Mutating a minibinder against a Clostridioides difficile glycosyl hydrolase-related protein

Target sequence, possibly a single domain of the protein: MNVNNSNFTVSAIKKEEKGDGIVVRIFNGMKNEDAKGSLNINKNVNGAYSAMLDEIYDNTNKLKVNTKTVEVNSLSHCKVQTIVIK

Starting binder, 65 residues: GKLVFKAENFTEEDVKELVKQFKLEAKSVKRLFSKKGYSIYEIKMKRGTYLMEFKNGKLRIYKIA

Predicted complex (target, then binder):
């Protein structure tokens, strides 16, 4: 998994607790810039969702996916985002 | 607990902002301990309970239940 055009840091990669997906956690360590970009996954991505810390999400949290690339929502200073990838 | 998030270069103000974020999402966020450069929070979510530790610029979150 790689990060593209991004000033965010990947801090966790694990198996989804209640499902077959993977969970990625990112944060923005910059003080004065929003972070945004995309994640390249080493497999085809059928869907991706921004989720709460406990991995709960719904369809309003769906992220843009292009084959193996997940586009990440803009992330302000020191915010943490959990992403569930299917 | 199982480590589910870690980060570096956090300040005490950064932790306060992150606590505000979690208070909007969680059932509860309780500060269990606090002193200069070191604080611990309990974050109860619908699907689990987490411990967030800030120590000397390093932030770690563990799933504990």
């Amino acid at each position: 998994m790689n990060v593209n055009n991004s000033n965010f840091t990947v801090s966790a990669i694990k198996k989804e607790e209640k499902g077959d997906g993977i969970v990625v956690r990112i944060f923005n360590g910059m003080k004065n810039e929003d972070a945004k970009g995309s994640l390249n996954i080493n497999k085809n991505v059928n869907g991706a969702y921004s989720a709460m810390l406990d991995e709960i999400y719904d369809n309003t949290n769906k992220l843009k996916v292009n084959t193996k690339t997940v586009e990440v929502n803009s992330l302000s200073h020191c915010k943490v985002q959990t992403i569930v990838i299917k | 607990g199982k480590l589910v998030f870690k980060a570096e270069n956090f300040t005490e103000e950064d932790v306060k902002e992150l606590v505000k974020q979690f208070k909007l999402e969680a059932k509860s966020v309780k500060r269990l301990f606090s002193k200069k450069g070191y604080s611990i929070y309990e974050i109860k979510m619908k699907r689990g309970t987490y411990l967030m530790e800030f120590k000397n610029g390093k932030l770690r979150i563990y799933k504990i239940a």

The target site combines strand residues, including Ser11, Arg25, Phe27 and Cys78 to Val80, with loop residues, including Glu17, Lys18, Met52 to Ile56 and His77. The binder meets it with a helix, several strands and their loops. All structures and outcomes here are computed by a model, and none is measured in a laboratory. Each candidate is compared with the parent sequence, the best design so far, and every mutation is in the binder.

What does Q21K do in the binder's helix?

Result: It is expected to enhance affinity. Lys21, like the glutamine, lies against target Lys79, but its hydrogen bond goes to the backbone of target His77 instead of Val80. Binder Glu25 also gains a salt bridge to target Lys79, so the benefit may be partly indirect. This becomes the parent sequence.

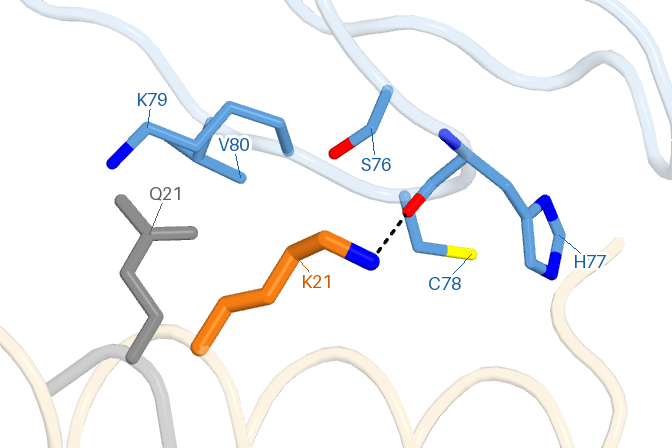
Q21K near target His77, Lys79 and Val80, with the old side chain gray, the new one orange and target residues blue. The close-ups each come from a single predicted structure, whose polar contacts are dashed; some don't hold up in repeat predictions, and the text doesn't count them.

How does a candidate with F5Y, D14N, L18E and F22Y fare?

Result: The set is predicted to be deleterious. Tyr5 hydrogen-bonds to the backbone of target Ile26 and Gln81 but leaves target Phe27. Asn14 loses the aspartate's links to target Lys31 and His77, Glu18 puts a charge beside target Val80, and Tyr22 loses touch with that valine. Any of these could contribute.

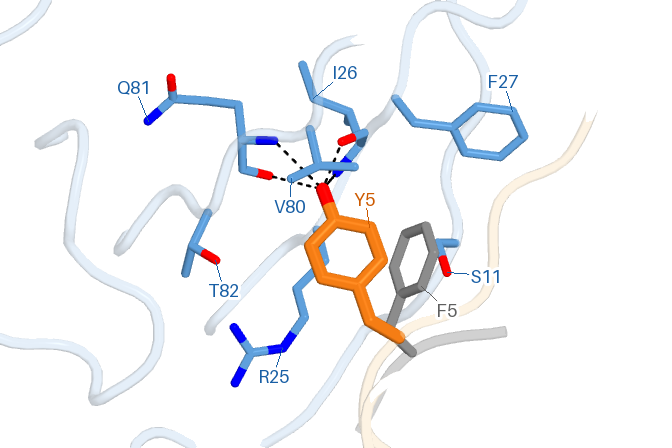
F5Y among target Ser11, Arg25, Ile26, Phe27, Val80 and Gln81.

What about F5Y alone?

Result: It is expected to reduce affinity sharply, and no reliable binding arrangement emerges. Phe5, on the binder's first strand, nestles among target Ser11, Arg25, Phe27 and Val80. An added hydroxyl may be hard to accommodate there, although the previous candidate shows that tyrosine can settle in when other residues change too.

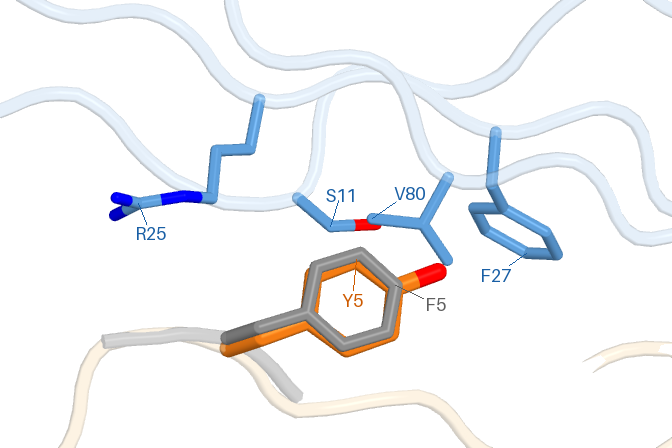
F5Y laid onto the parent's pose beside target Ser11, Arg25, Phe27 and Val80.

What follows from M45S, in the binder's third strand?

Result: The mutation is predicted to be strongly deleterious, leaving the binder's placement uncertain. Met45 lies across target Met52, Leu53 and Asp54. Small, polar serine probably cannot cover this partly hydrophobic loop.

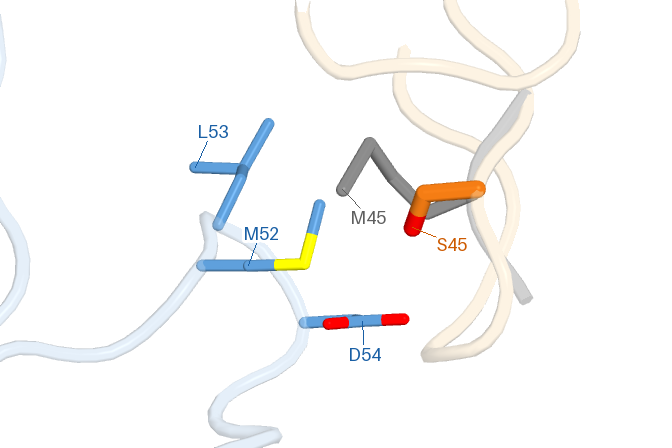
M45S laid onto the parent's pose near target Met52, Leu53 and Asp54.

How does E25W affect the helix's contacts?

Result: It is expected to reduce affinity, and the model cannot place this candidate with confidence. Binder Glu25 touches target Met52, hydrogen-bonds to the backbone of target Leu53 and pairs with target Lys79. Tryptophan removes the charge and may be too bulky.

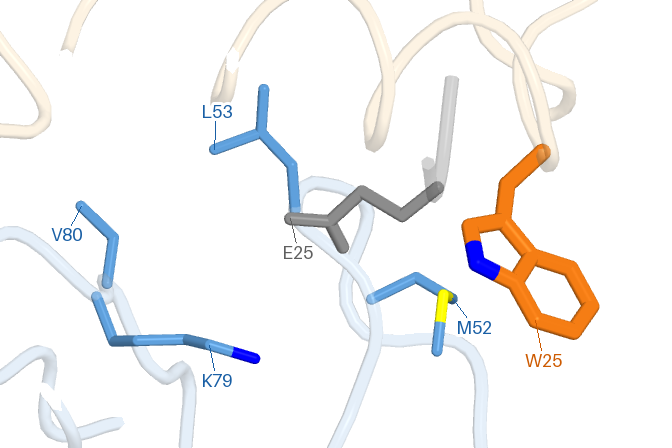
E25W near target Met52, Leu53, Lys79 and Val80.

What happens with F10M and K21V?

Result: Together they are predicted to be deleterious. Met10 keeps the loop's contact with target Phe27. Val21 still touches target Lys79, but its side chain cannot hydrogen-bond to the backbone of target His77. That loss is a plausible cause, though the mutations are not separated.

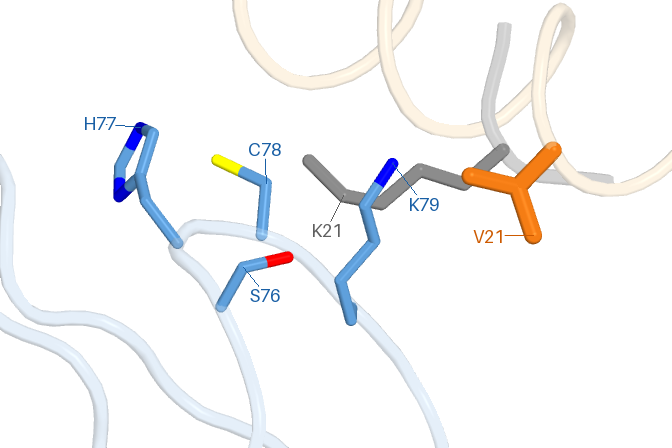
K21V beside target Ser76, His77, Cys78 and Lys79.

How does pairing K2N with F10I turn out?

Result: The pair is expected to enhance affinity greatly. Binder Lys2 only grazes target Lys14 and Glu17, and Asn2 makes no lasting contact. Ile10 meets target Phe27 as the phenylalanine does, while binder Leu18 shifts from target Val80 to Cys78. These modest changes do not explain so large a gain. Both mutations are carried forward.

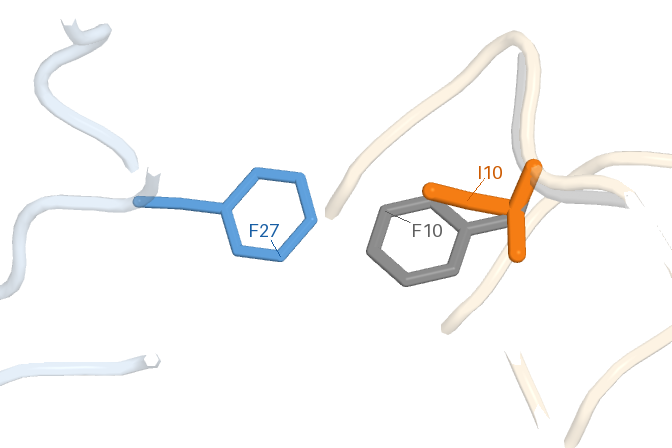
F10I next to target Phe27.

What is the effect of E25Q?

Result: It is predicted to be deleterious. Gln25 preserves the contact with target Met52 and the hydrogen bond to the backbone of target Leu53, but loses the salt bridge to target Lys79. The charge therefore seems useful in this parent sequence.

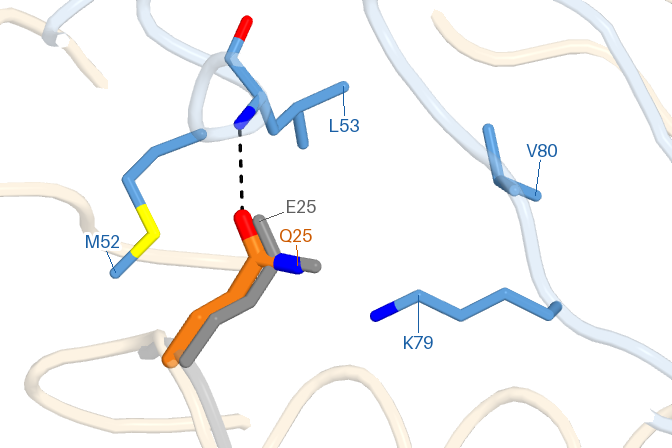
E25Q near target Met52, Leu53, Lys79 and Val80.

What do F5L, K6L, I10V and F22A do together?

Result: A large drop in affinity is expected. Leu5 merely brushes target Ser11 and Ala12, and Leu6 loses the backbone hydrogen bond to that serine. Val10 still reaches target Phe27, but Ala22 gives up target Leu53 and Val80. Removing both aromatic rings probably leaves hydrophobic surface poorly covered.

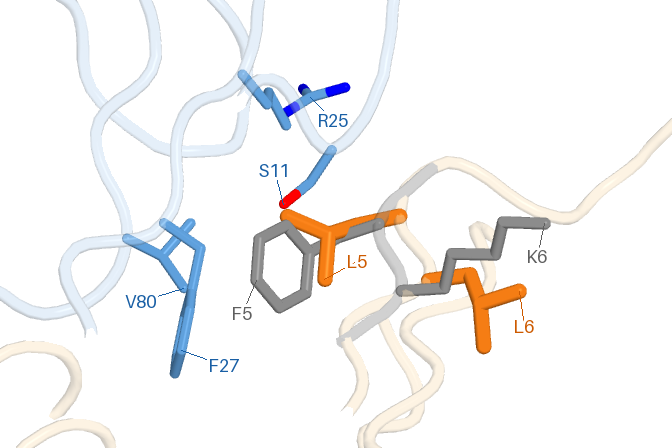
F5L and K6L near target Ser11, Arg25, Phe27 and Val80.

What if I10F and K21Q restore the starting residues at those positions?

Result: This is predicted to be strongly deleterious. Phe10 touches target Phe27 and Cys78, while binder Leu18 moves back to target Val80. Gln21 trades hydrogen bonds with target Ser76 and His77 for one to the backbone of Val80. Only K2N now differs from the start, which suggests that it cannot sustain the earlier gains alone.

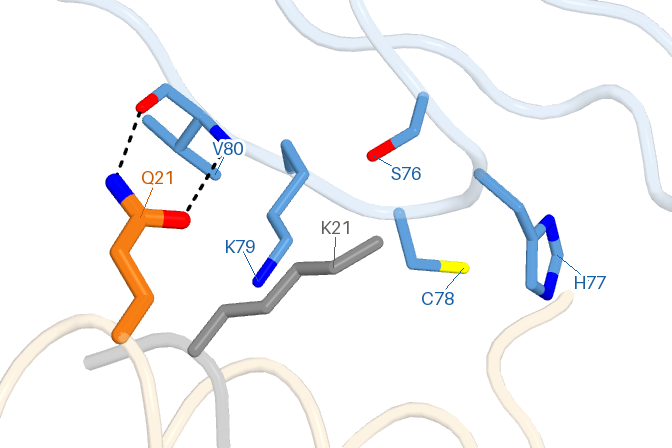
K21Q beside target Ser76, His77, Lys79 and Val80.

How does the binder respond to K46R, R47W, Y50L and K63H?

Result: The set is expected to reduce affinity greatly, with no dependable model of the complex. In the parent sequence, binder Lys46 and Arg47 hold target Asp54 through backbone hydrogen bonds and touch Ile56. Binder Tyr50 covers target Leu53 and Asp54, and binder Lys63 pairs with target Glu17. Losing positive charge near acidic residues may matter, but no single mutation can be blamed.

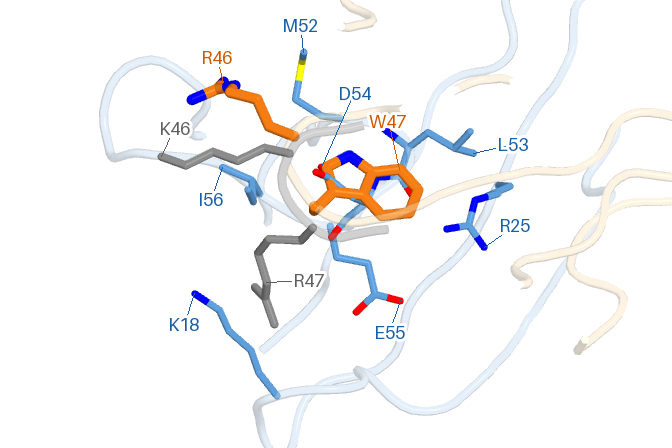
R47W and K46R laid onto the parent's pose near target Lys18, Asp54 and Ile56.

What comes of A7G, E13D, E17D and K21F?

Result: The combination is predicted to be highly deleterious. Gly7 loses target Phe27, Asp13 loses a salt bridge to target Lys31, and binder Asp17 hardly reaches target His77 and Cys78. Phe21 rests against target Lys79 and Val80 without the lysine's hydrogen bonds. Shorter side chains and lost polar links probably add up.

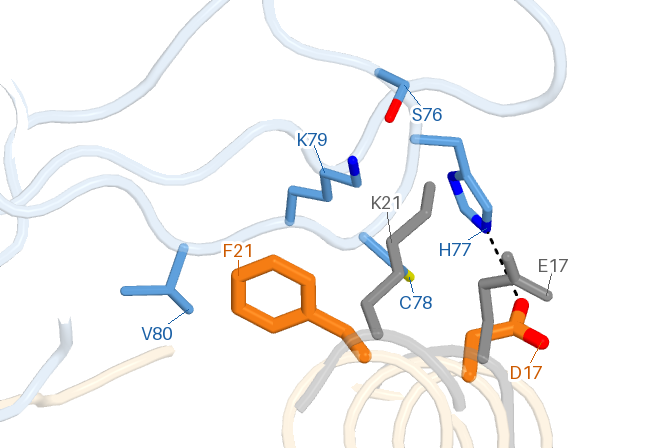
K21F and E17D near target His77, Cys78, Lys79 and Val80.

Where do N2E, E8P, K21Q and S39L lead?

Result: They are expected to reduce affinity substantially. Glu2 brings a negative charge close to target Glu17, and Gln21 again moves its hydrogen bonding to the backbone of target Val80. Binder positions 8 and 39 make no stable contact before or after, though proline could disturb the first strand.

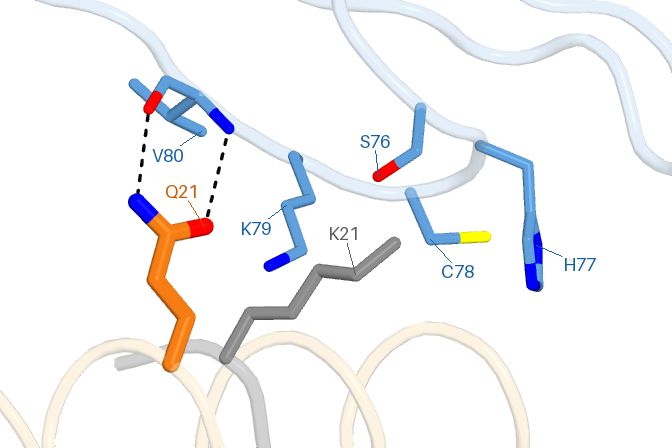
K21Q among target Ser76, His77, Cys78, Lys79 and Val80.

What is the outcome of F5L with R47W?

Result: The pair is predicted to be strongly deleterious, and the binding arrangement is unresolved. Leucine removes the ring that meets target Phe27 and Val80. Tryptophan replaces the flexible, charged arginine lying along target Lys18, Asp54 and Ile56. Either could be responsible.

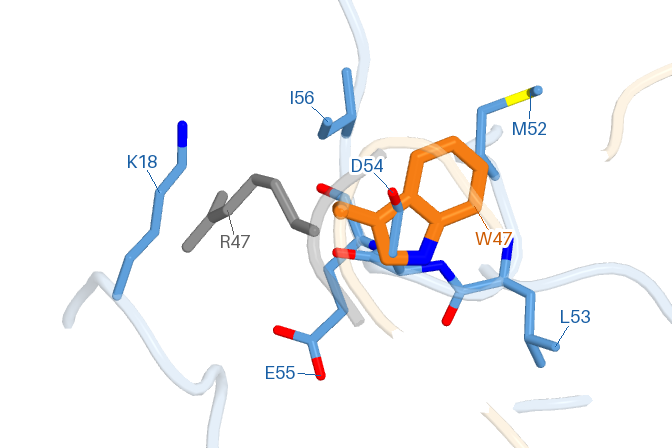
R47W laid onto the parent's pose near target Lys18, Asp54 and Ile56.

How do L18N and R47V compare with the parent sequence?

Result: Much weaker affinity is expected. Asn18 replaces a nonpolar contact at target Cys78 with hydrogen bonds to the backbone of Cys78 and Val80. Val47 keeps the backbone bond to target Asp54 but no longer reaches target Lys18. Binder Val4 also loses its bond to target Arg25, and binder Ile10 leaves target Phe27, so the new bonds may come at the cost of overall fit.

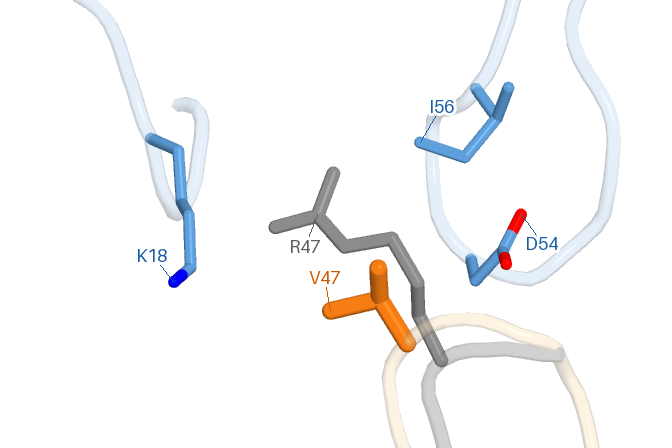
R47V near target Lys18, Asp54 and Ile56.

What happens when K16P, K21Q, E25Q and A65N are combined?

Result: The set is predicted to be beneficial. Gln21 touches target Lys79 and Val80 and bonds to the valine's backbone. Gln25 keeps target Met52 and Leu53 but loses the salt bridge. Binder positions 16 and 65 have no lasting target contact before or after.

Elsewhere, binder Lys6 gains a hydrogen bond between its backbone and that of target Ser11, binder Val4 reaches target Lys14, and binder Ile43 meets target Leu53. A subtle reseating may explain why glutamines seen in weaker candidates are accepted here, but no mutation can be credited alone. All four enter the parent sequence.

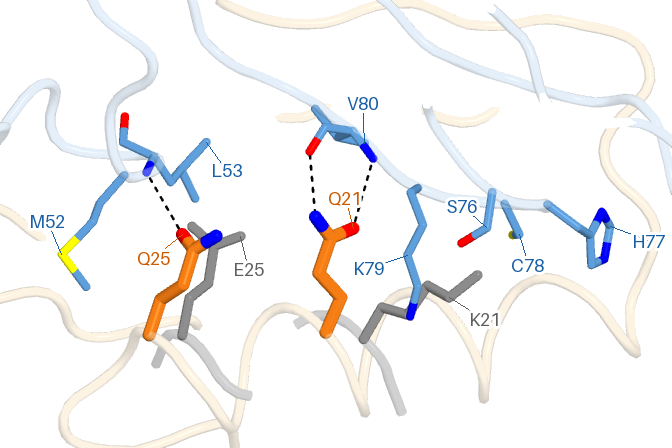
K21Q and E25Q near target Met52, Leu53, Lys79 and Val80.

What do V4Y and Y50M change?

Result: They are expected to reduce affinity markedly. Tyr4 adds contacts with target Glu17, Arg25 and Leu53, including a hydrogen bond to the glutamate, and Met50 still covers target Leu53 and Asp54. However, binder Phe5 loses target Arg25 and binder Lys6 loses a backbone bond to target Ser11. The larger residue at position 4 may displace the strand, though Y50M could also contribute.

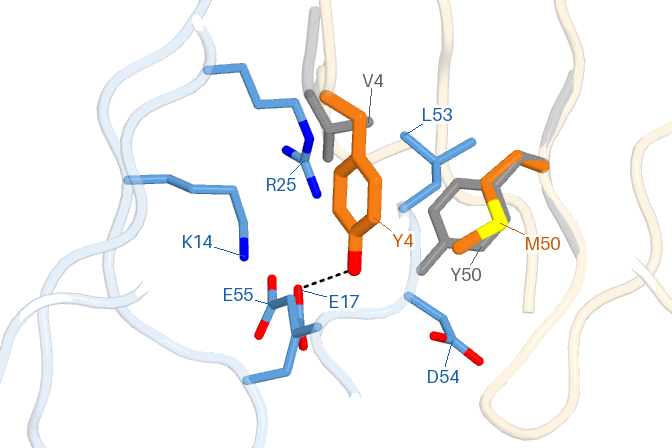
V4Y and Y50M near target Lys14, Glu17, Arg25, Leu53 and Asp54.

The best design carries K2N, F10I, K16P, E25Q and A65N, with position 21 back at glutamine. Its interface is modelled with confidence, and its predicted affinity is far above that of the start.

Final sequence: GNLVFKAENITEEDVPELVKQFKLQAKSVKRLFSKKGYSIYEIKMKRGTYLMEFKNGKLRIYKIN

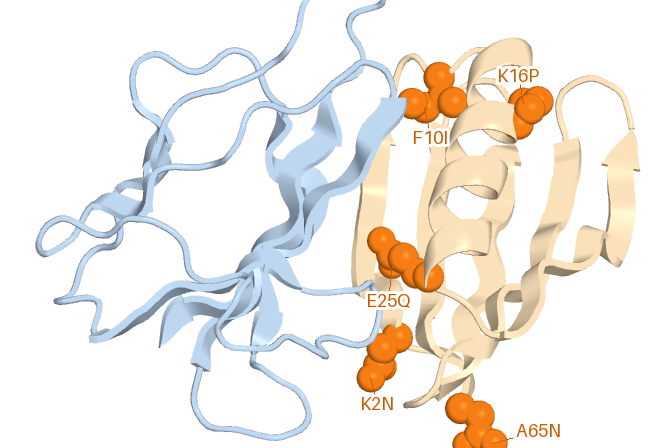
The final complex, with the target pale blue, the binder pale orange and side chains that differ from the start as orange spheres.

Against this target, the predictions favor a first strand whose backbone bonds to target Ser11 and Arg25, with compact Val4 and aromatic Phe5 on the binder. They favor nonpolar binder residues around target Phe27, Cys78 and Val80, namely Ala7, Ile10, Leu18 and Phe22. The target loop from Met52 to Ile56 appears to want cover from binder Met45 and Tyr50, along with backbone bonds from binder Lys46 and Arg47. Binder Asp14 bonds to target His77, and binder Lys63 complements target Glu17. Binder positions 21 and 25 seem best served by long polar side chains that can bond to the target backbone, with the preferred charge depending on the surrounding sequence.

The clearest things to avoid, by these predictions, are tyrosine at binder position 5, serine at 45 and tryptophan at 25. Evidence from combined mutations also argues, less firmly, against shrinking binder Phe5 or Phe22, enlarging Val4, replacing Arg47, making position 21 nonpolar or placing an acid near target Glu17.